# Shaping a helical minibinder against the bovine CLCA1 VWFA domain

A phenylalanine on the target's last helix stands out at this site, its ring enclosed by side chains from the binder's second and third helices. The target is the VWFA domain of calcium-activated chloride channel regulator 1 (CLCA1) from Bos taurus, and the binder is an 87-residue minibinder.

Target sequence: VVCLVLDKSGSMSSEDRLFRMNQAAELFLIQIIEKGSLVGMVTFDSVAEIRNNLTKITDDNVYENITANLPQEANGGTSICRGLKAGFQAIIQSQQSTSGSEIILLTDGEDNEIHSCIEEVKQSGVIIHTIALGPSAAKELETLSDMTGGHRFYANKDINGLTNAFSRI

Starting binder sequence: MSRREARRTRREVERLFRELMRLVRRYLRRLARRARGRGDRERVRRVRYLLGLVLVTTKIIIMAPPPLEARRIVRRFIRAARRYLFQ

Structure prediction before any mutation:
């Protein structure tokens, strides 16, 4: 079970971040995730929206439906915590619990309120992976991945961090 | 750099990224074939997520810089993948 949690806040309009994020999400959905996986999609700015409930990836029609819900405009504020909470809601609608499910959070990380949901995140048992698209990501973004056993990546210029990931295998 | 040269280099970057994806997929298939029991299959799943996220992040990175820099970056990732996944 994987839920994509996608930032569409106004800062994502910088440096084609929204477009680049969407290309990466499409790559993940079409070529990386295993066929038969359950995938959900949440988008957030100052509020959050479940765009796709958990859906089993079975064929090209499912891919087209999910990719049609990728965010097309970047506006508004940023609440990563509301995005994460919507991700938990998407998971619990069809699962017995959130524990052991995975979230992939794609965000520029420009949010100073991440601390407000740390306890809920910890109690959820969800593994959170983070990809930071901007240079100004809050340090608290690292806490989300570190405390849940997820992976954190920086898509702004951290080439060494990415190549080192290969060496840890 | 001319516009024509930049477009050729951008197409090369895309081809190199597909090569990187093929290397990662080949490694994951080998790992899955050798998996014995639930513990090994769980490890393969975790490695798949890690390497998948590396590919996603690489895709995001190489779309921003000029074509020559993007080519340098994707070549560096290919070398790292070959060194650490296949040695």
């Amino acid at each position: 079970v994987v839920c994509l949690v996608l930032d569409k806040s106004g800062s994502m309009s910088s440096e084609d971040r929204l477009f680049r994020m969407n290309q990466a999400a499409e790559l993940f959905l079409i070529q990386i995730i295993e066929k038969g996986s359950l995938v959900g999609m949440v988008t957030f700015d100052s509020v959050a929206e479940i765009r796709n409930n958990l859906t089993k990836i079975t064929d090209d029609n499912v891919y087209e439906n999910i990719t049609a819900n990728l965010p097309q405009e970047a506006n508004g504020g940023t609440s990563i915590c509301r995005g994460l909470k919507a991700g938990f809601q998407a998971i619990i609608q069809s699962q017995q619990s959130t524990s052991g499910s995975e979230i992939i959070l794609l965000t520029d990380g420009e949010d100073n309120e991440i601390h407000s949901c740390i306890e809920e995140v910890k109690q959820s048992g969800v593994i959170i992976h983070t990809i930071a698209l901007g240079p100004s990501a809050a340090k608290e973004l690292e806490t989300l991945s570190d405390m849940t056993g997820g992976h954190r990546f920086y898509a702004n210029k951290d080439i060494n961090g990415l190549t080192n990931a290969f060496s840890r295998i | 750099m001319s516009r024509r040269e930049a477009r050729r280099t951008r197409r090369e970057v895309e081809r190199l990224f597909r090569e990187l994806m093929r290397l990662v997929r080949r490694y994951l298939r080998r790992l899955a074939r050798r998996a014995r029991g639930r513990g090994d299959r769980e490890r393969v799943r975790r490695v798949r997520y890690l390497l998948g996220l590396v590919l996603v992040t690489t895709k995001i990175i190489i779309m921003a810089p000029p074509p020559l820099e993007a080519r340098r970056i994707v070549r560096r990732f290919i070398r790292a993948a070959r060194r650490y996944l296949f040695q």

All structures and outcomes here come from computing and comparing predicted complexes, and none is measured.

That phenylalanine, target Phe166, borders a largely nonpolar groove lined by target Phe28, Ile131, Phe153 and Leu162. Binder helix 2 lies along the groove, flanked by helices 1 and 3. Each variant introduces mutations into the current lead, the best binder so far, and is compared with it. The starting design is the first lead.

## The groove and its flanking helices

Is predicted binding to the target worse or better with p.Thr57Met?

Result: Far worse. Binder Thr57, on helix 2, fits against target Phe153, Ala155 and Leu162, whereas the methionine variant cannot be placed reliably on the target. The longer side chain probably overfills a small space.

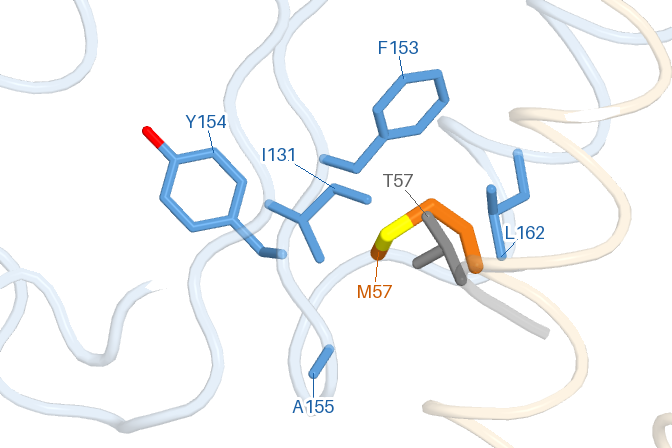
The p.Thr57Met site, with the old side chain in gray, the new one in orange, and target residues including Phe153, Ala155 and Leu162 in blue. In every panel, a dashed line is a polar contact in that particular model; the description keeps to bonds found in a majority of the models.

Is the binder expected to bind better with p.Ile61Met + p.Phe77Val?

Result: No, far worse. In the lead, binder Ile61 touches target Ala155 and Leu162, while binder Phe77 covers target Ile159, Leu162 and Thr163. The variant yields no trustworthy complex. Losing the aromatic ring may leave a hollow, but either mutation could be responsible.

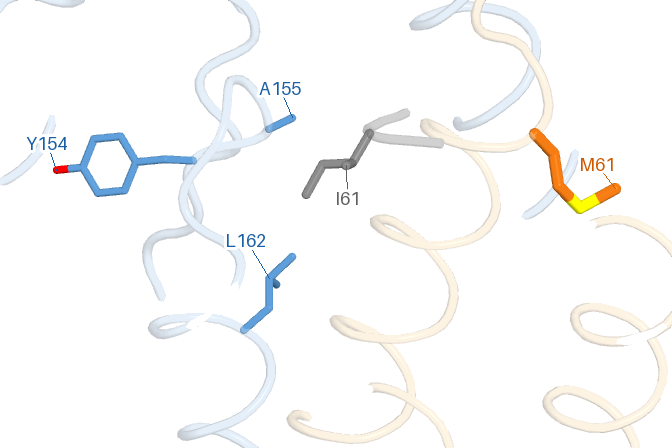
The p.Ile61Met site near target Tyr154, Ala155 and Leu162, with the variant overlaid on the earlier design's pose.

How about p.Val56Ala + p.Leu85Phe: good idea or bad idea for binding?

Result: Bad idea; predicted binding drops sharply. Binder Val56 sits among target Ala24, Phe28 and Ile131, and binder Leu85 meets target Phe166 and Ile169. With both changed, the binder's position becomes uncertain. Alanine may underfill the groove or phenylalanine may crowd its edge, and the pair cannot separate these possibilities.

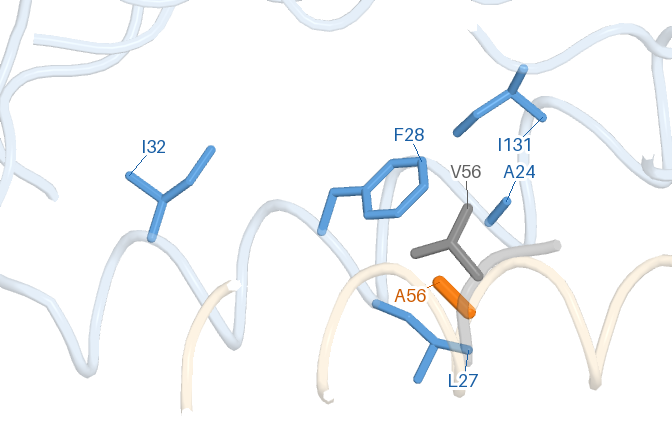
The p.Val56Ala site among target Ala24, Phe28 and Ile131.

Is modelled binding worse or better with p.Phe17Ala?

Result: Much worse. Binder Phe17, on helix 1, rests against target Leu27, and without its ring no dependable binding arrangement emerges. The ring plausibly shields that leucine from water and may also brace the binder's own helices.

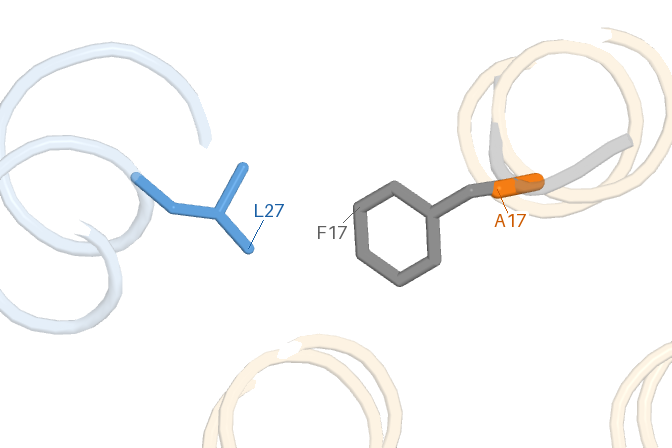
The p.Phe17Ala site beside target Leu27.

Does the binder hold the target better with p.Phe77His?

Result: No, it is predicted to do far worse. Binder Phe77 lies against target Ile159, Leu162 and Thr163, and histidine leaves the docking unresolved. Histidine keeps a ring but is smaller and more polar. Together with the earlier valine variant, this suggests a need for nonpolar bulk.

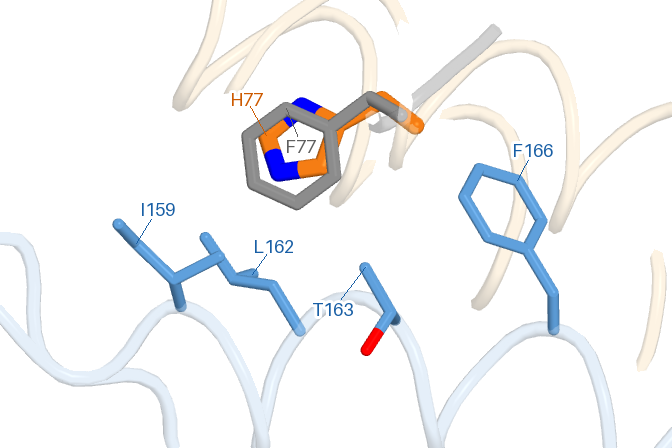
The p.Phe77His variant overlaid on the earlier design's pose, near target Ile159, Leu162, Thr163 and Phe166.

Is p.Leu53His + p.Lys59Val a good idea or a bad one for binding?

Result: A bad one; expected affinity falls steeply. Binder Leu53 reaches target Ile104, His129, His151 and Phe153 on the strands forming the groove's floor, while binder Lys59 only grazes target Gln23 and Leu27. No convincing complex forms in the model. Burying a polar histidine is the likelier cost, although neither mutation is tested alone.

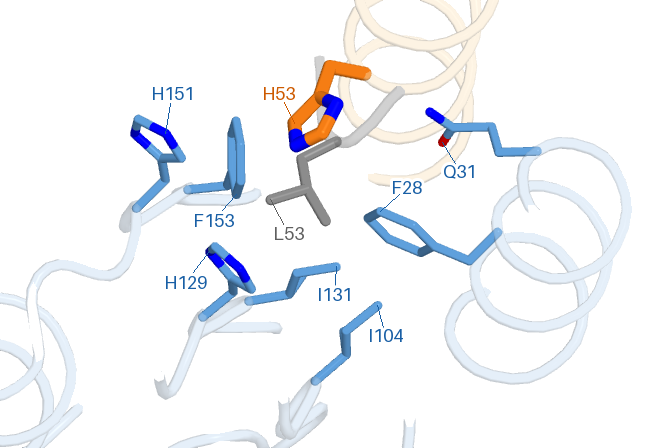
The p.Leu53His site with target Ile104, His129, His151 and Phe153.

## The ends of the interface

Is computed binding worse or better with p.Tyr84His?

Result: Better. Near the end of binder helix 3, His84 touches target Phe166 and Ser167, just as tyrosine does. The contacts therefore do not explain the gain. This variant becomes the current lead, and His84 is carried forward.

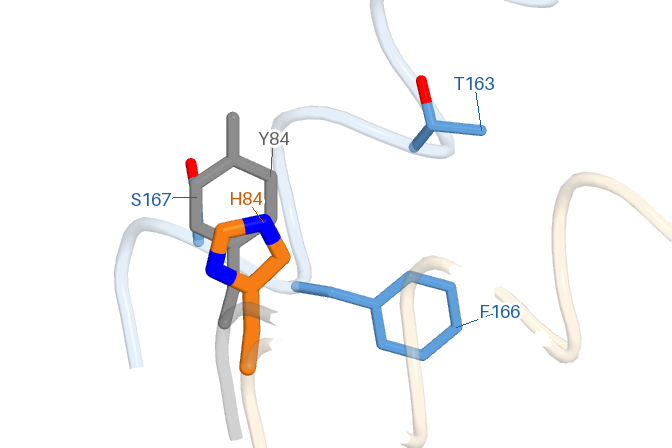
The p.Tyr84His site beside target Thr163, Phe166 and Ser167.

Is the binder predicted to bind better with p.Ala64Glu?

Result: No, far worse. Binder Ala64, in the loop after helix 2, just brushes target Arg20. Glutamate might seem a natural partner for arginine, yet the variant has no reliable placement. The loop may lack room for a larger, charged group.

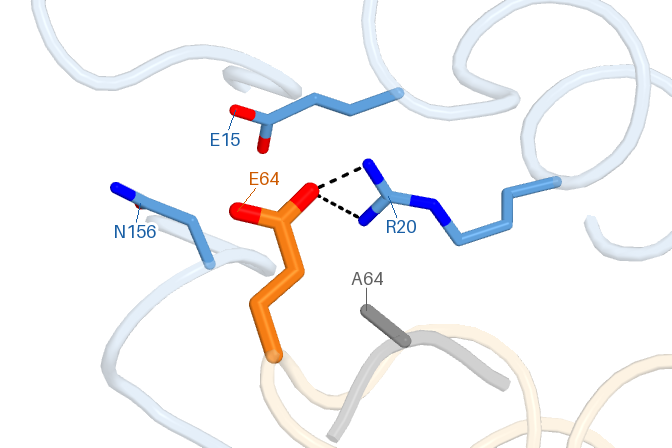
The p.Ala64Glu site near target Glu15, Arg20 and Asn156.

## The floor of the groove

Consider p.Val56Met: good idea or bad idea for binding?

Result: Good idea; predicted affinity rises. Binder Met56 keeps valine's contacts with target Ala24, Phe28 and Ile131 and extends to target Leu106. Its flexible, unbranched chain seems to fill space that valine leaves empty, consistent with the poor showing of the earlier pair containing alanine here.

Elsewhere, binder Leu53 gains target Ile131 and binder Lys59 settles against target Gln23, while binder Arg48 loses its salt bridge to target Glu34. The current lead now carries Met56 and His84.

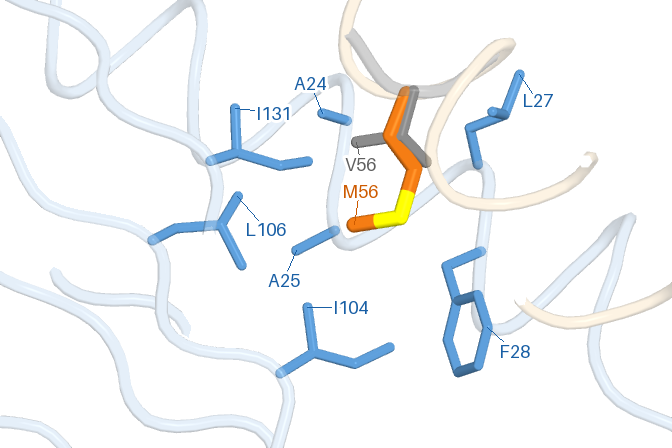
The p.Val56Met site among target Ala24, Phe28, Leu106 and Ile131.

## The helical rims

Is predicted binding worse or better with p.Ala80Gly?

Result: Neither; it is essentially unchanged. Binder Ala80 touches target Thr163 and Phe166, whereas glycine only skims the latter. The methyl group appears to contribute little, and the lead keeps alanine.

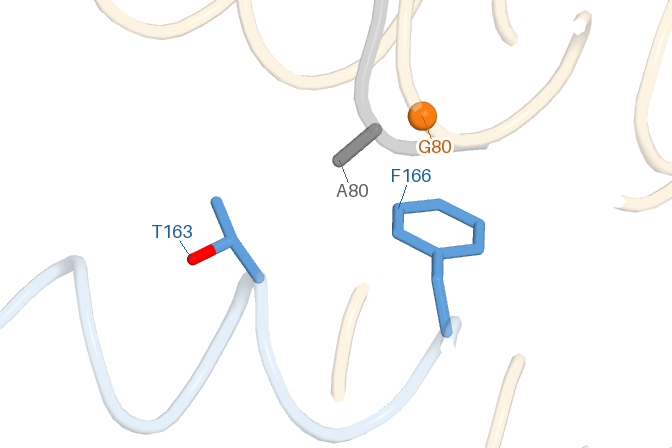
The p.Ala80Gly site facing target Thr163 and Phe166.

Does the modelled binder bind better with p.Arg76Gln?

Result: No, about the same. Binder Arg76 leans on target Ile159 and hydrogen-bonds to target Asn160, while glutamine meets target Thr163 instead. Binder Tyr49 also loses contact with target Phe28, as does binder Thr57 with target Ile131. The hydrogen bond seems dispensable, perhaps because water can replace it. Arginine stays.

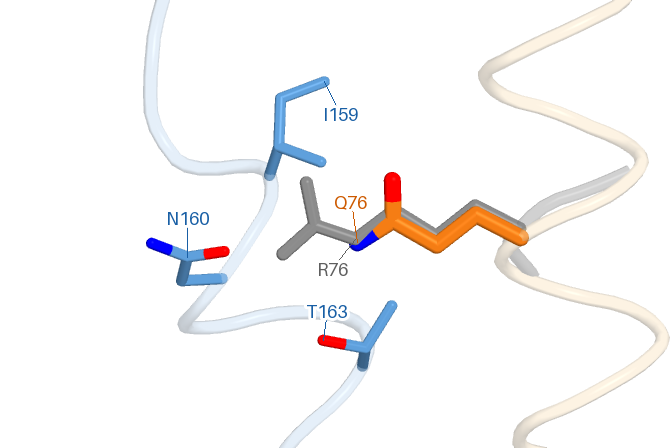
The p.Arg76Gln site near target Ile159, Asn160 and Thr163.

And p.Met63Gln: good idea or bad idea?

Result: Neither, really; predicted binding holds steady. Binder Met63, at the end of helix 2, contacts target Phe19, Arg20 and Gln23. Glutamine gives up the phenylalanine but keeps the polar neighbours, which may suit its amide well enough. The mutation is not kept.

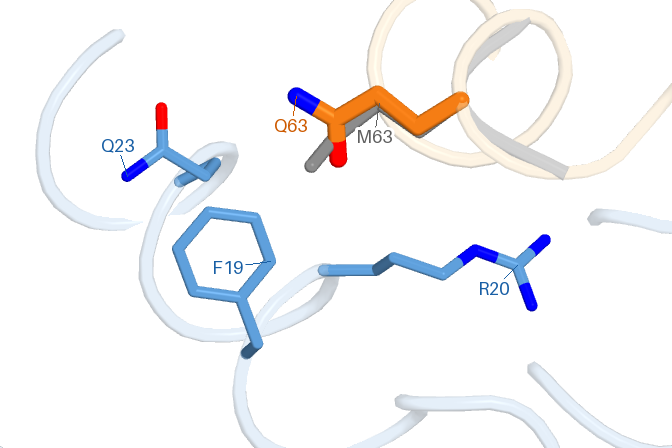
The p.Met63Gln site with target Phe19, Arg20 and Gln23.

## The target's strands and binder helix 1

Is binding expected to be worse or better with p.Arg10Trp + p.Tyr49Met?

Result: Better. Binder Met49 retains tyrosine's contacts with target Val2, Phe28, Glu102 and Ile104 and adds target His129. Binder position 10 makes no consistent target contact as either arginine or tryptophan. Farther away, binder Ile61 gains target Asn156, and binder Glu69 gains target Lys157.

A flexible methionine may follow the strand surface more closely than a rigid ring, but an indirect effect of tryptophan cannot be excluded. Both mutations join the current lead.

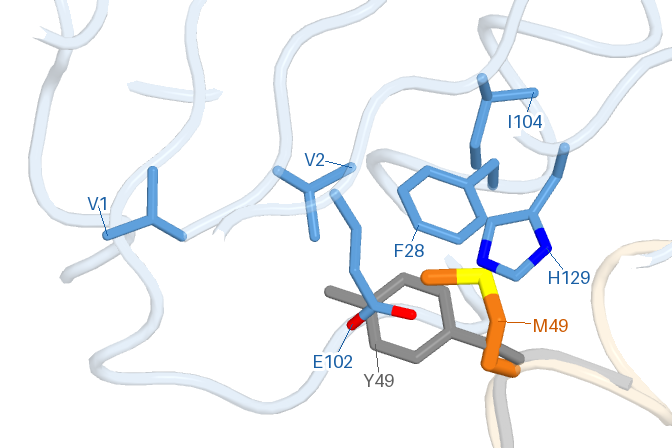
The p.Tyr49Met site among target Val2, Phe28, Glu102, Ile104 and His129.

## The outer edges

Does predicted binding improve with p.His84Arg?

Result: No, it stays about the same. Binder Arg84 keeps histidine's contact with target Phe166 but loses target Ser167. Since arginine roughly matches histidine, which outperforms tyrosine, an aromatic ring appears unnecessary here. The lead retains histidine.

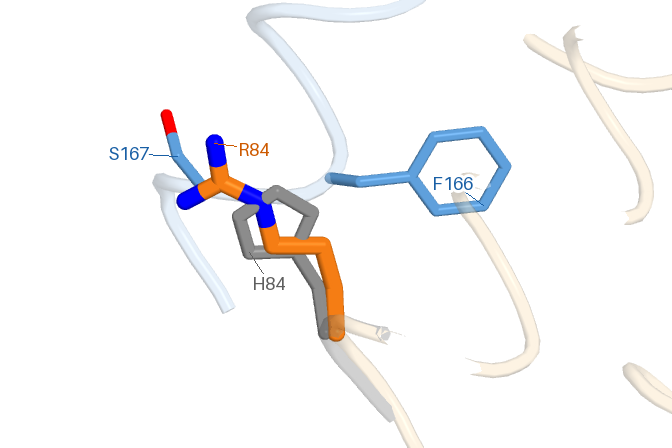
The p.His84Arg site beside target Phe166 and Ser167.

What about p.Arg76Glu: good or bad for binding?

Result: Neither; computed binding holds level. Binder Glu76 still touches target Ile159, but lacks arginine's contact with target Thr163 and its hydrogen bond to target Asn160. Binder Glu69 also parts from target Lys157. Positive, neutral and negative side chains fare alike, suggesting that charge matters little here. The lead is unchanged.

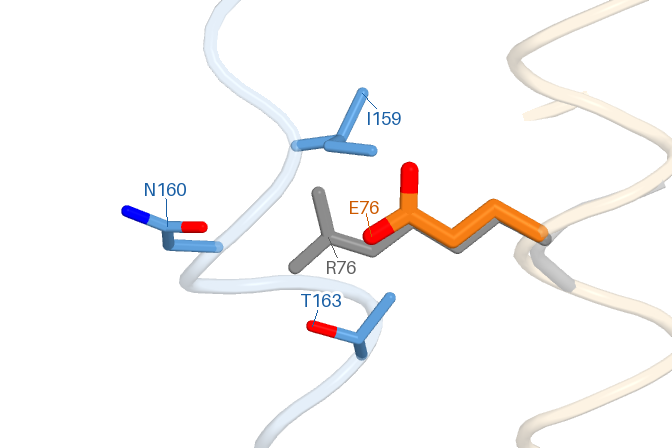
The p.Arg76Glu site near target Ile159, Asn160 and Thr163.

Is modelled binding worse or better with p.Met63Leu?

Result: Neither; it is much the same. Like glutamine, binder Leu63 keeps target Arg20 and Gln23 and loses target Phe19. Polar and nonpolar replacements thus both imply that reaching this ring adds little. Methionine remains.

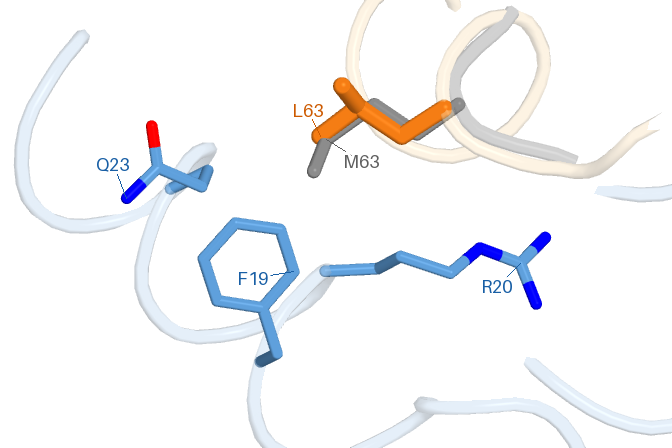
The p.Met63Leu site with target Phe19, Arg20 and Gln23.

## The middle of helix 2 and its neighbours

Is the binder expected to bind better with p.Arg25Leu + p.Val54Ala?

Result: No, about the same. Binder Arg25 hydrogen-bonds to the side chain and backbone of target Gln31, which leucine scarcely reaches. Binder Val54 contacts target Phe153, Leu162 and Phe166, and alanine keeps only Phe153. Binder Leu50 also shifts from target Ile169 to Arg168, and binder Arg48 stops packing against target Ile32.

These losses do not explain why the prediction holds up. Neither mutation is carried forward.

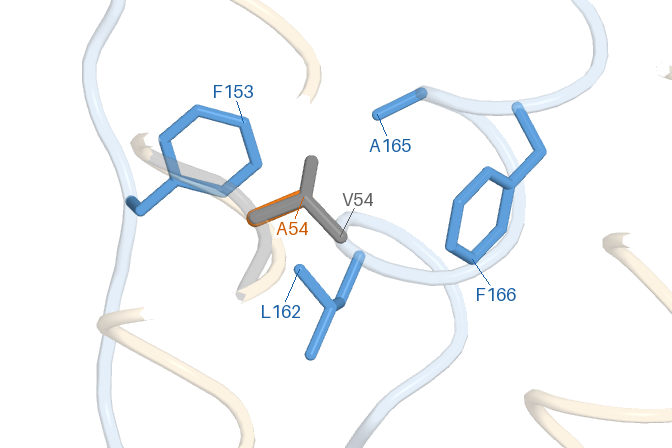
The p.Val54Ala site facing target Phe153, Leu162, Ala165 and Phe166.

Take p.Leu55Tyr + p.Thr57Asp: good idea or bad idea for binding?

Result: Bad idea; predicted binding drops. Binder Tyr55 keeps leucine's contact with target Ile32, adds target Leu27 and hydrogen-bonds to target Gln31. Binder Asp57 stays against target Phe153, Ala155 and Leu162 and gains a hydrogen bond to the Ala155 backbone, but loses target Ile131. Target Leu27 gains binder Lys59 and loses binder Met21, while binder Arg48 loses both its packing and its backbone hydrogen bond with target Ile32.

Burying a carboxylate among nonpolar residues may cost more than the new hydrogen bonds repay, though tyrosine could also disturb its neighbours. The lead stands.

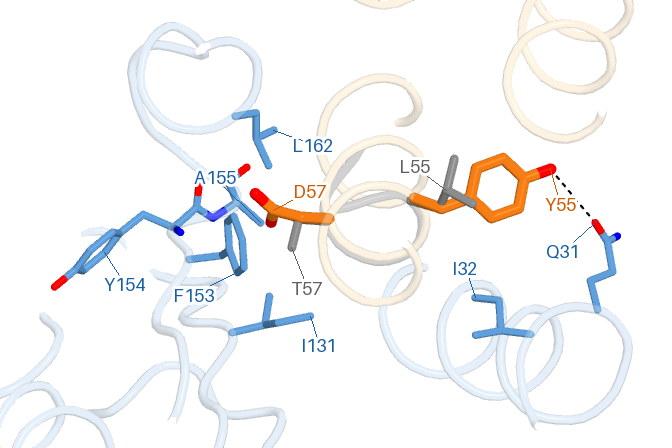
The p.Leu55Tyr + p.Thr57Asp sites with target Gln31, Ile32, Ile131, Phe153, Ala155 and Leu162.

## The whole interface

The best design overall carries p.Arg10Trp + p.Tyr49Met + p.Val56Met + p.Tyr84His. It is predicted to bind far better than the starting design, and its interface is modelled with confidence.

Final binder sequence: MSRREARRTWREVERLFRELMRLVRRYLRRLARRARGRGDRERVRRVRMLLGLVLMTTKIIIMAPPPLEARRIVRRFIRAARRHLFQ

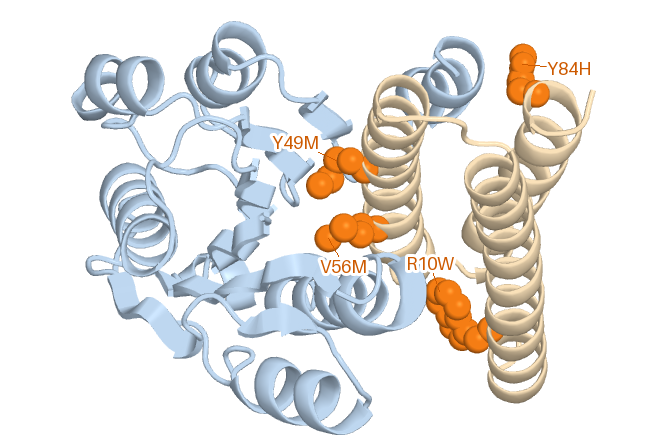
The whole final complex, with the target in pale blue, the binder in pale orange, and side chains that differ from the start as orange spheres.

The predictions favor a closely fitted, mostly nonpolar face on binder helix 2. Binder position 56 suits a long, flexible side chain that reaches target Leu106, while position 57 suits a small, uncharged one such as threonine. Leucine at 53 and methionine at 49 cover the target's strands, though the evidence for each comes from paired mutations.

On the flanks, the predictions favor phenylalanine at binder position 17, against target Leu27, and at 77, against the target's last helix. At binder position 84, beside target Phe166, histidine is preferred to tyrosine, and arginine does about as well as histidine. Binder positions 63, 76 and 80 tolerate the replacements tried, as do 25 and 54 when changed together.

The changes to avoid in the binder, by these predictions, are trimming Phe17, making Phe77 smaller or more polar, lengthening Thr57 to methionine and placing glutamate at 64. More tentatively, they argue against burying histidine at 53 or aspartate at 57, even where a new hydrogen bond appears.